Biochemist: The target is a DUF1007 family protein from Hyphomicrobiales.

Target sequence: MDWTTLVRRILLVATIVVPIQASAHPHHYVDQQVQLSIGLTAVELAVVIVPSRQDGAAIFSTIDGNGDGDVSEEEARTFGTNVVSATRLTIDGRTFTFALANVGIPDAKTVASGTAAIAVNASAELRLADREAHSVDFAITYEEFSHDWFVQPFFFPNLLGKISQLEIDRSDITGQVVVRFSNR

Starting minibinder: MYSREEIIEIVREFFEENGWAPPGDEELEEFADYFLKLDNNLTPEQLAKFFLAYRRFKRLVREEQ

In silico complex, binder last:
């Protein structure tokens, strides 16, 4: 722990101490989440990255490969492809591939403000047997900005109504989740 | 293990801390009921972020149909 880090933490606490929050202070690092929406015929992936105010310009610069201050459609798709290629989905022992659908990247000023999300959306086709136990094993290893991930499984209504014995196991290593359920 | 009311309060506090208008009561109740079906073991911060993802999930469900 060095003095520079300690001074920054003291300043951030003093700036925020006026608020009544007793909860964890927002990270000095980017917030990285995965929404994994499980259905009977597809798994929908949303990778959501909210840069911190301090990291926003650097993160935008990483995506803006030619440095012109704008993220081209090609740069956005390259970023989205890189993120999706760092995912793994295994359902009942079989590996599935997410197909990139779209990428949303706010402009440089909005990203730098720390108020908006970078989003990568993708889907994987599947066909679940409706009378068997199932295991969905997901991992993301995209760590260009941070190694910390929060993976959030959801269930579409037509599947959720059929589920019994739901278990969600989160790894000690972030970015991994195993979802086990039985059909009723 | 959160009660239904604890889930609602955690989300409300998160919105207040960020200076955002609070979600409506009906939405919070729907979320809490949904979350309890999943039996997640999350920190308060993770639970609040799960609510934000829940809003995206509801949009996805509407678009599917």
């Amino acid at each position: 722990m060095d003095w520079t880090t300690l001074v920054r933490r003291i300043l951030l606490v003093a700036t925020i101490v006026v608020p009544i929050q007793a909860s964890a202070h927002p990270h000095h690092y980017v917030d990285q989440q995965v929404q994994l929406s499980i259905g009977l015929t597809a798994v929908e992936l949303a990778v959501v990255i909210v840069p911190s105010r301090q990291d926003g310009a650097a993160i935008f610069s990483t995506i803006d490969g030619n440095g012109d201050g704008d993220v081209s459609e090609e740069e956005a798709r390259t970023f989205g492809t890189n993120v999706v290629s760092a995912t793994r989905l295994t359902i009942d022992g079989r590996t599935f591939t997410f197909a990139l659908a779209n990428v949303g990247i706010p402009d440089a000023k909005t990203v730098a403000s720390g108020t908006a999300a970078i989003a990568v959306n993708a889907s994987a086709e599947l066909r679940l047997a409706d009378r068997e136990a199932h295991s969905v094993d997901f991992a993301i290893t995209y760590e260009e900005f941070s190694h910390d991930w929060f993976v959030q499984p959801f269930f579409f209504p037509n599947l959720l109504g059929k589920i019994s014995q739901l278990e969600i196991d989160r790894s000690d290593i972030t970015g991994q989740v195993v979802v086990r359920f039985s059909n009723r | 293990m959160y009660s239904r009311e604890e889930i609602i309060e955690i989300v409300r506090e998160f919105f207040e801390e960020n200076g955002w208008a609070p979600p409506g009561d009906e939405e919070l109740e729907e979320f809490a009921d949904y979350f309890l079906k999943l039996d997640n073991n999350l920190t308060p911060e993770q639970l609040a972020k799960f609510f934000l993802a829940y809003r995206r999930f509801k949009r996805l469900v509407r678009e599917e149909q």

Structural biologist: Every structure and binding outcome we discuss is computed, not measured.

Biochemist: What happens in the first trial, with the binder swaps N41->D and K58->M?

Structural biologist: Predicted affinity decreases. Neither loop position 41 nor position 58 in helix 3 holds a steady contact, before or after. The binder shifts and its L60 leaves target E44, but the contacts don't explain why. The starting design remains the parent sequence.

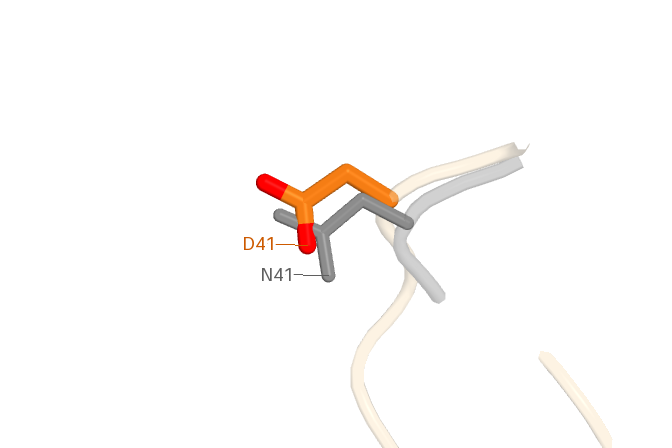
Binder swap N41->D, with no target residue near enough to draw; close-ups show old side chains in gray, new ones in orange and target residues in blue. Throughout, dashed lines are the polar contacts of just the one model drawn; the text counts only contacts that most of the models share.

Biochemist: What about L42->F, F57->H and L60->F?

Structural biologist: That variant is predicted to bind far more weakly. In the parent sequence, loop residue L42 rests on target F150, while in helix 3, F57 meets target S37 and F154 through F156, and L60 meets target E44 and F156. The variant cannot be placed reliably, so no single swap takes the blame.

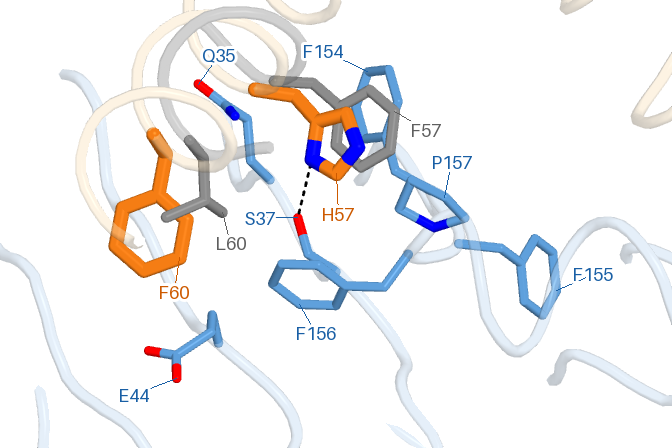
F57->H and L60->F, with target S37, E44 and F154 through P157.

Biochemist: And F57->H paired with N40->E?

Structural biologist: Predicted affinity increases, and both swaps enter the parent sequence. Binder loop residue N40 only grazes target I168 and R170; the longer, negative glutamate lies against I168, forms a salt bridge with R170 and hydrogen-bonds to target Q152. Binder H57 gives up target F156 but keeps F154 and F155, adding hydrogen bonds to S37 and the F155 backbone. Either swap could supply the gain, and histidine alone seems unlikely to explain the previous trial.

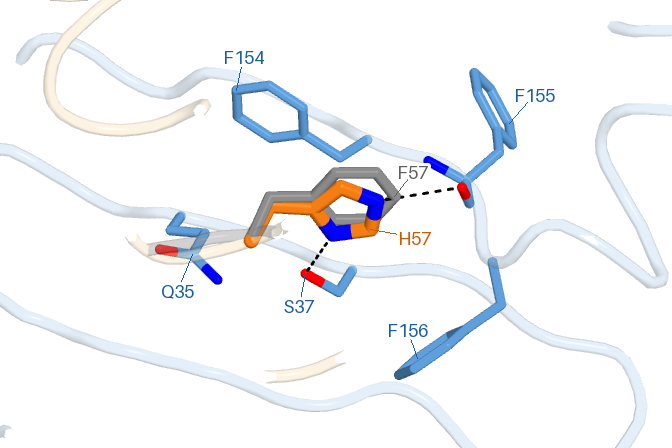
F57->H, with target Q35, S37 and F154 through F156.

Biochemist: How do E40->W, R56->W and R59->L fare?

Structural biologist: The design is predicted to bind more weakly. Binder W40 meets target F150, P153 and I168 but loses glutamate's polar bonds. In helix 3 of the shifted binder, position 56 trades target Q33 and V48 for a patch including L12, Q35 and A46, and L59 also reaches target L12. The added packing apparently cannot repay the lost interactions.

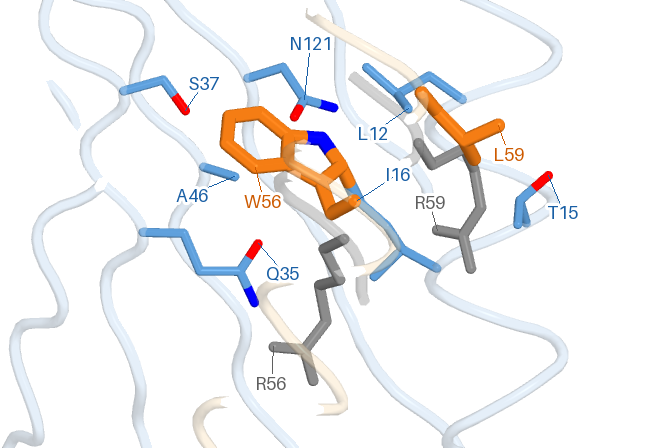
R56->W and R59->L, with target L12, Q35 and A46.

Biochemist: What do N18->R and W20->Y do?

Structural biologist: They decrease predicted affinity. Neither original residue, in helix 1 and the following loop, steadily touches the target. Afterward the binder moves and its R18 just brushes target V18, which hardly explains the loss.

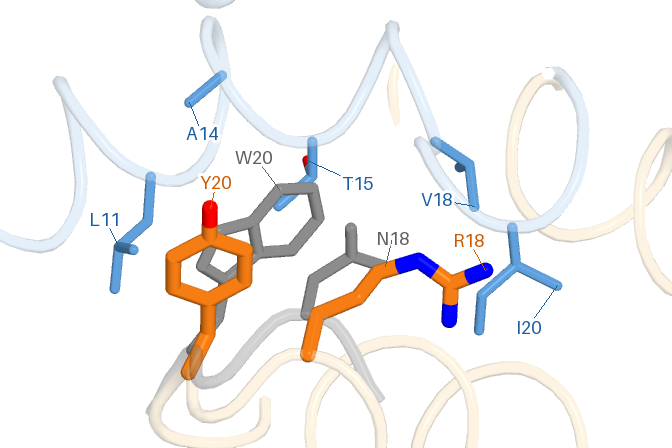
N18->R and W20->Y, with target L11, T15 and V18.

Biochemist: Suppose the swaps are L38->K, K49->Q and R56->M?

Structural biologist: Predicted affinity decreases sharply, and no dependable complex emerges. Binder L38, in helix 2, normally sits against target L166 and I168, an unfriendly place for a charge. Binder K49, in helix 3, pairs with target D31, and binder R56 hydrogen-bonds to target Q33. Glutamine lacks the charge and methionine the donor, so each swap could contribute.

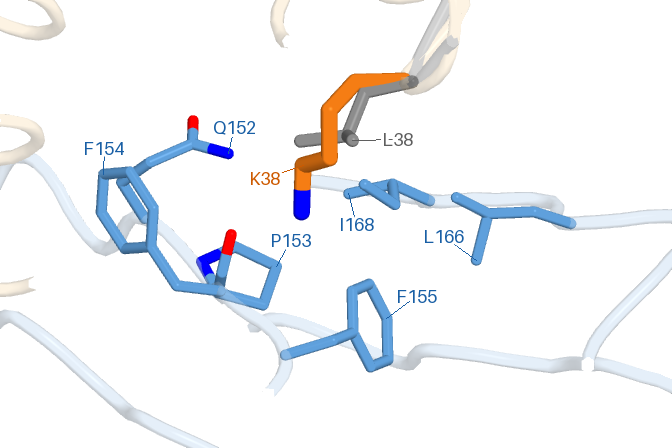
L38->K, with target F155, L166 and I168.

Biochemist: And K37->Q with H57->Y?

Structural biologist: This pair is predicted to bind more weakly. Position 37, in binder helix 2, skims target L160 and L166 either way. Tyrosine preserves histidine's packing and its bond to the target F155 backbone, but loses the hydrogen bond to target S37, a plausible cause.

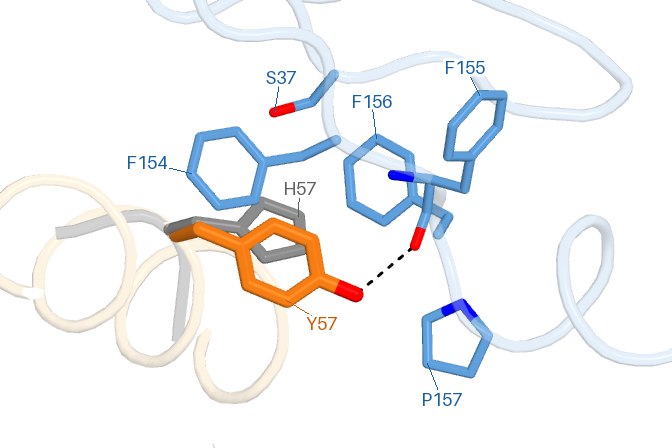
H57->Y, with target S37 and F154 through P157.

Biochemist: What comes of G19->L, R55->T and L60->Y?

Structural biologist: A large decrease in predicted affinity. Of these binder positions, only L60 steadily contacts the target, at E44 and F156. Tyrosine may fit poorly there, or the loop may need glycine's flexibility, but the variant's placement is too uncertain to tell.

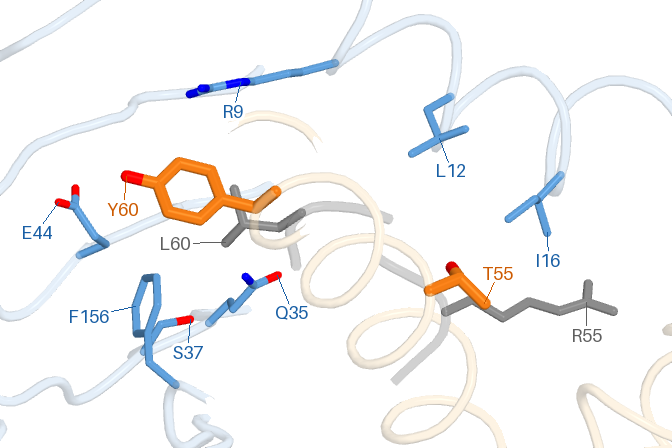
L60->Y and R55->T, with target L12, E44 and F156.

Biochemist: How about E40->R, K49->E and F50->L?

Structural biologist: The result is predicted to bind much more weakly, with no trustworthy arrangement. In the parent's geometry, binder R40 would face target R170 and binder E49 would face target D31, probably turning salt bridges into repulsions. Binder helix 3 also loses the F50 ring that lies against target F150, Q152 and F154.

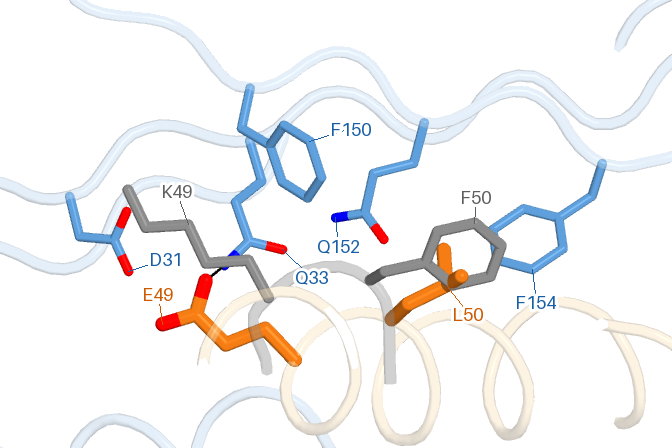
K49->E and F50->L, with target D31, F150, Q152 and F154.

Biochemist: What if W20->M accompanies K49->T?

Structural biologist: Predicted affinity decreases steeply. Binder position 20 still has no steady partner. Threonine keeps target Q33 and F150 but cannot form the salt bridge to D31, and as the binder shifts, its E40 loses the hydrogen bond to target Q152. That suggests lysine's charge matters, though the swap isn't isolated.

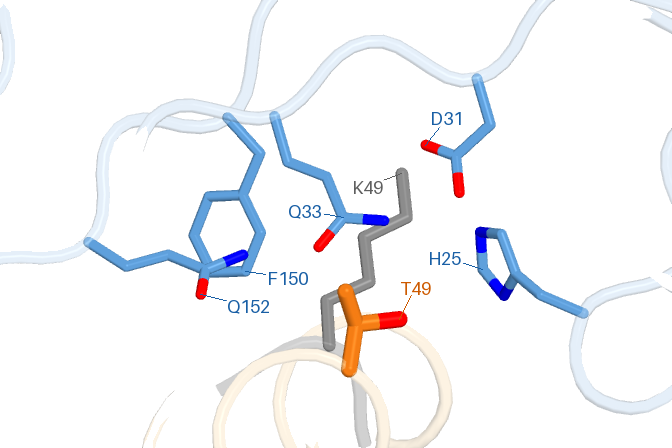
K49->T, with target D31, Q33, F150 and Q152.

Biochemist: And W20->L, A53->L and R59->K?

Structural biologist: This design is predicted to bind far more tightly and becomes the parent sequence, with all three swaps. Binder A53, in helix 3, touches only target F154; leucine also reaches Q33, V34 and F150, apparently filling space that alanine leaves open. Binder positions 20 and 59 make no lasting contact before or after, so L53 is the visible explanation, although they may contribute indirectly.

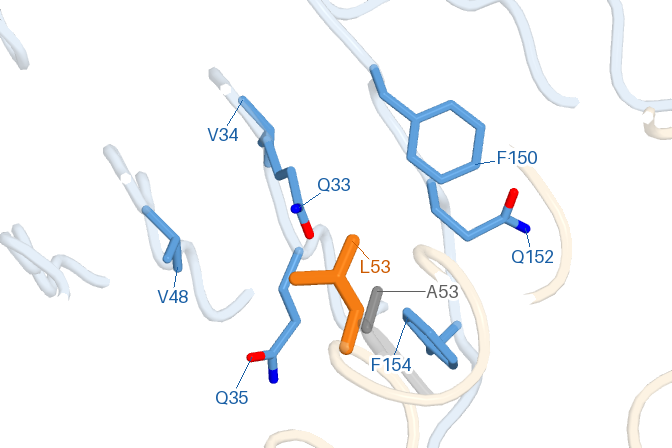
A53->L, with target Q33, V34, F150 and F154.

Biochemist: Where do E45->N and H57->V lead?

Structural biologist: To a large decrease in predicted affinity. Position 45, in binder helix 3, has no steady partner either way. Valine's side chain cannot hydrogen-bond and meets only target Q35, abandoning S37, F154 and F155. The shifted binder gains packing between its K37 and target L160, but its K49 loses the salt bridge, and its L60 and V61 leave target E44 and F156, respectively.

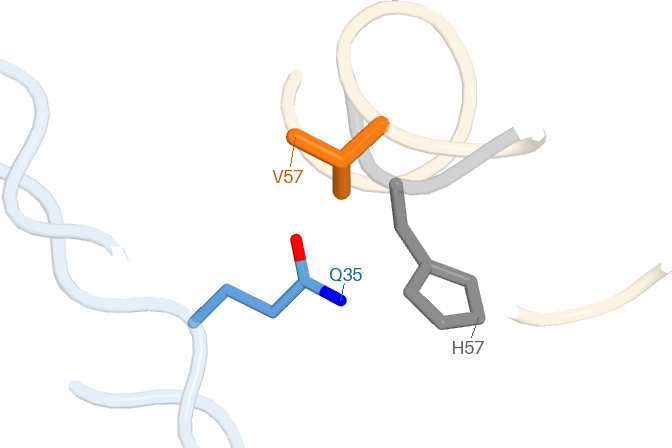
H57->V, with target Q35.

Biochemist: What about E13->Q, Y34->R and E64->P?

Structural biologist: That variant is predicted to bind far more weakly, and its position is unresolved. Binder Y34, in helix 2, normally nestles against target F154 and L160 and hydrogen-bonds to the F155 backbone; arginine may suit that greasy patch poorly. Binder E64 touches target F156, close to the like charge of target E44, and proline could disturb the end of helix 3. Binder E13, in helix 1, has no steady contact.

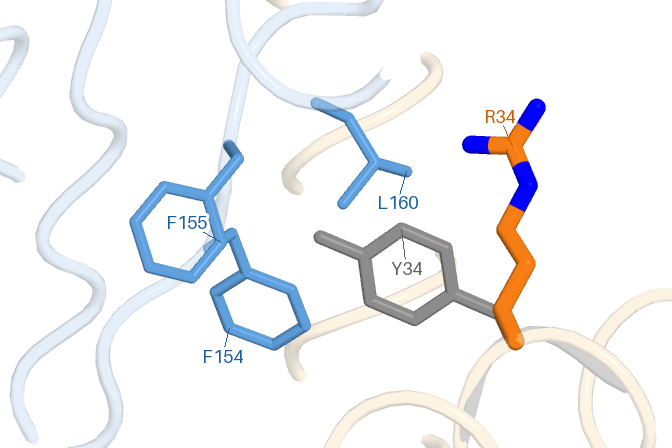
Y34->R, with target F154, F155 and L160.

Biochemist: And Y34->D with E45->L?

Structural biologist: Predicted affinity decreases. The short, charged aspartate keeps none of tyrosine's contacts, and binder position 45 remains unengaged. The binder also moves, taking its L38 off target F155, L166 and I168, so tyrosine may help seat helix 2.

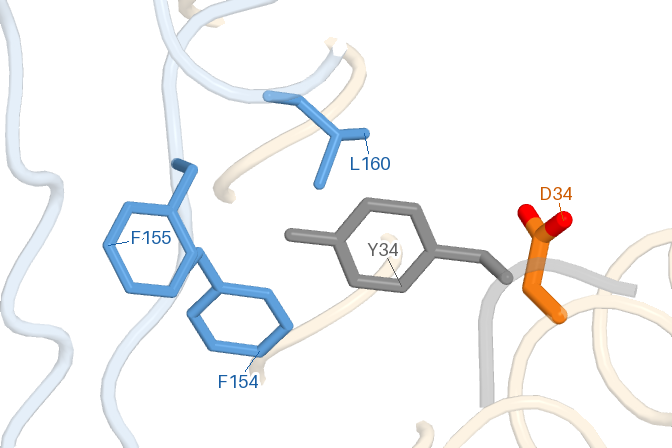
Y34->D, with target F154, F155 and L160.

Biochemist: How do E17->R and Q46->E compare?

Structural biologist: Predicted affinity is essentially unchanged, and the parent sequence stays. Although the binder shifts, position 46 in its helix 3 leans on target F150 with either of these similarly shaped side chains. Position 17, in helix 1, never settles against the target.

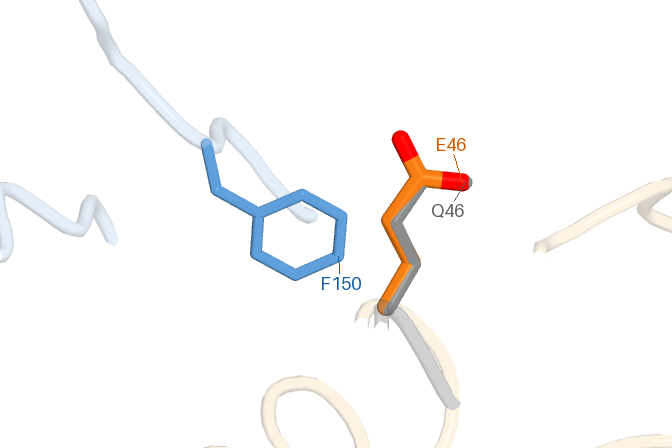
Q46->E, with target F150.

Biochemist: What happens with Y34->S, L42->A and V61->S?

Structural biologist: The design is predicted to bind much more weakly, without a credible placement. Each swap shrinks a binder side chain: Y34 loses its ring, L42 has only glancing contacts to lose, and V61 in helix 3 normally covers target F156 and P157. Lost hydrophobic packing is a reasonable inference.

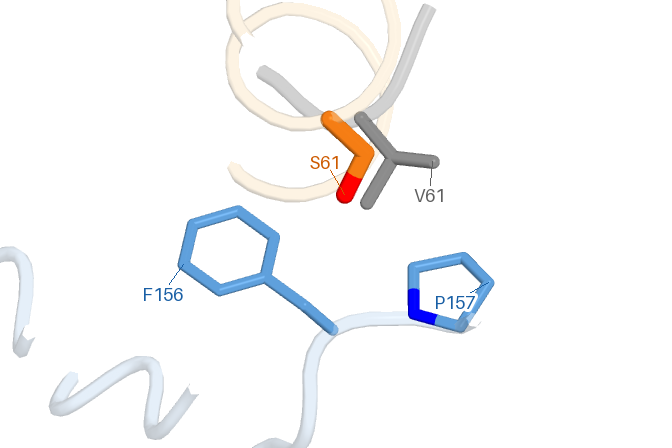
V61->S, with target F156 and P157.

Biochemist: And E13->R, Y34->F and R56->F?

Structural biologist: Predicted affinity decreases greatly, leaving no reliable complex to inspect. Phenylalanine at binder position 34 lacks the hydroxyl that presumably bonds to the target F155 backbone. However, replacing binder R56, which rests on target V48, or reversing the charge of the noncontacting E13 could also matter.

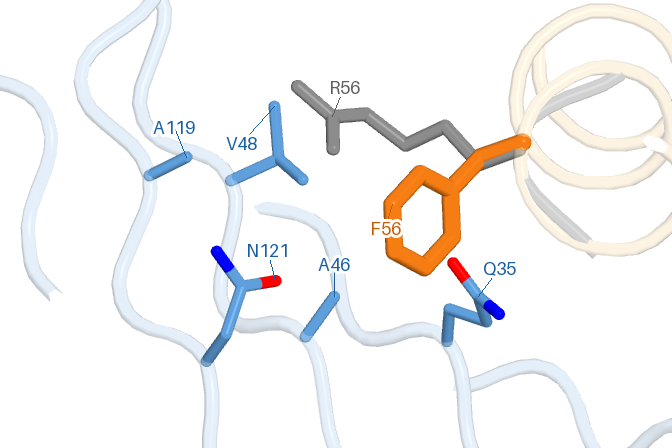
R56->F, with target Q35, V48, A119 and N121.

Biochemist: Which design comes out best overall?

Structural biologist: The one carrying W20->L, N40->E, A53->L, F57->H and R59->K. It is predicted to bind far more tightly than the start, with a confidently modelled interface.

Final sequence: MYSREEIIEIVREFFEENGLAPPGDEELEEFADYFLKLDENLTPEQLAKFFLLYRRHKKLVREEQ

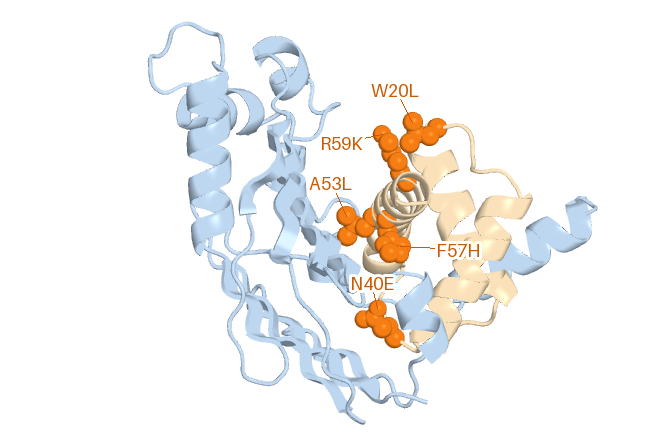
The final complex, with the target pale blue, the binder pale orange and side chains that differ from the start as orange spheres.

Biochemist: So what does this target want from a binder?

Structural biologist: The predictions favor hydrophobic cover for target F150, F154, F155 and F156: rings at binder Y34, F50 and Y54, and aliphatic side chains at L38, L53, L60 and V61. They also favor matched polar partners: binder E40 for target Q152 and R170, binder K49 for target D31, and binder H57 for target S37, with both H57 and Y34 bonding to the target F155 backbone.

They disfavor variants that remove or reverse those charges, put charge at binder positions 34 or 38, replace Y34 or H57, or add rings at 56 or 60. Since the swaps always come in groups, each single-position preference remains an inference.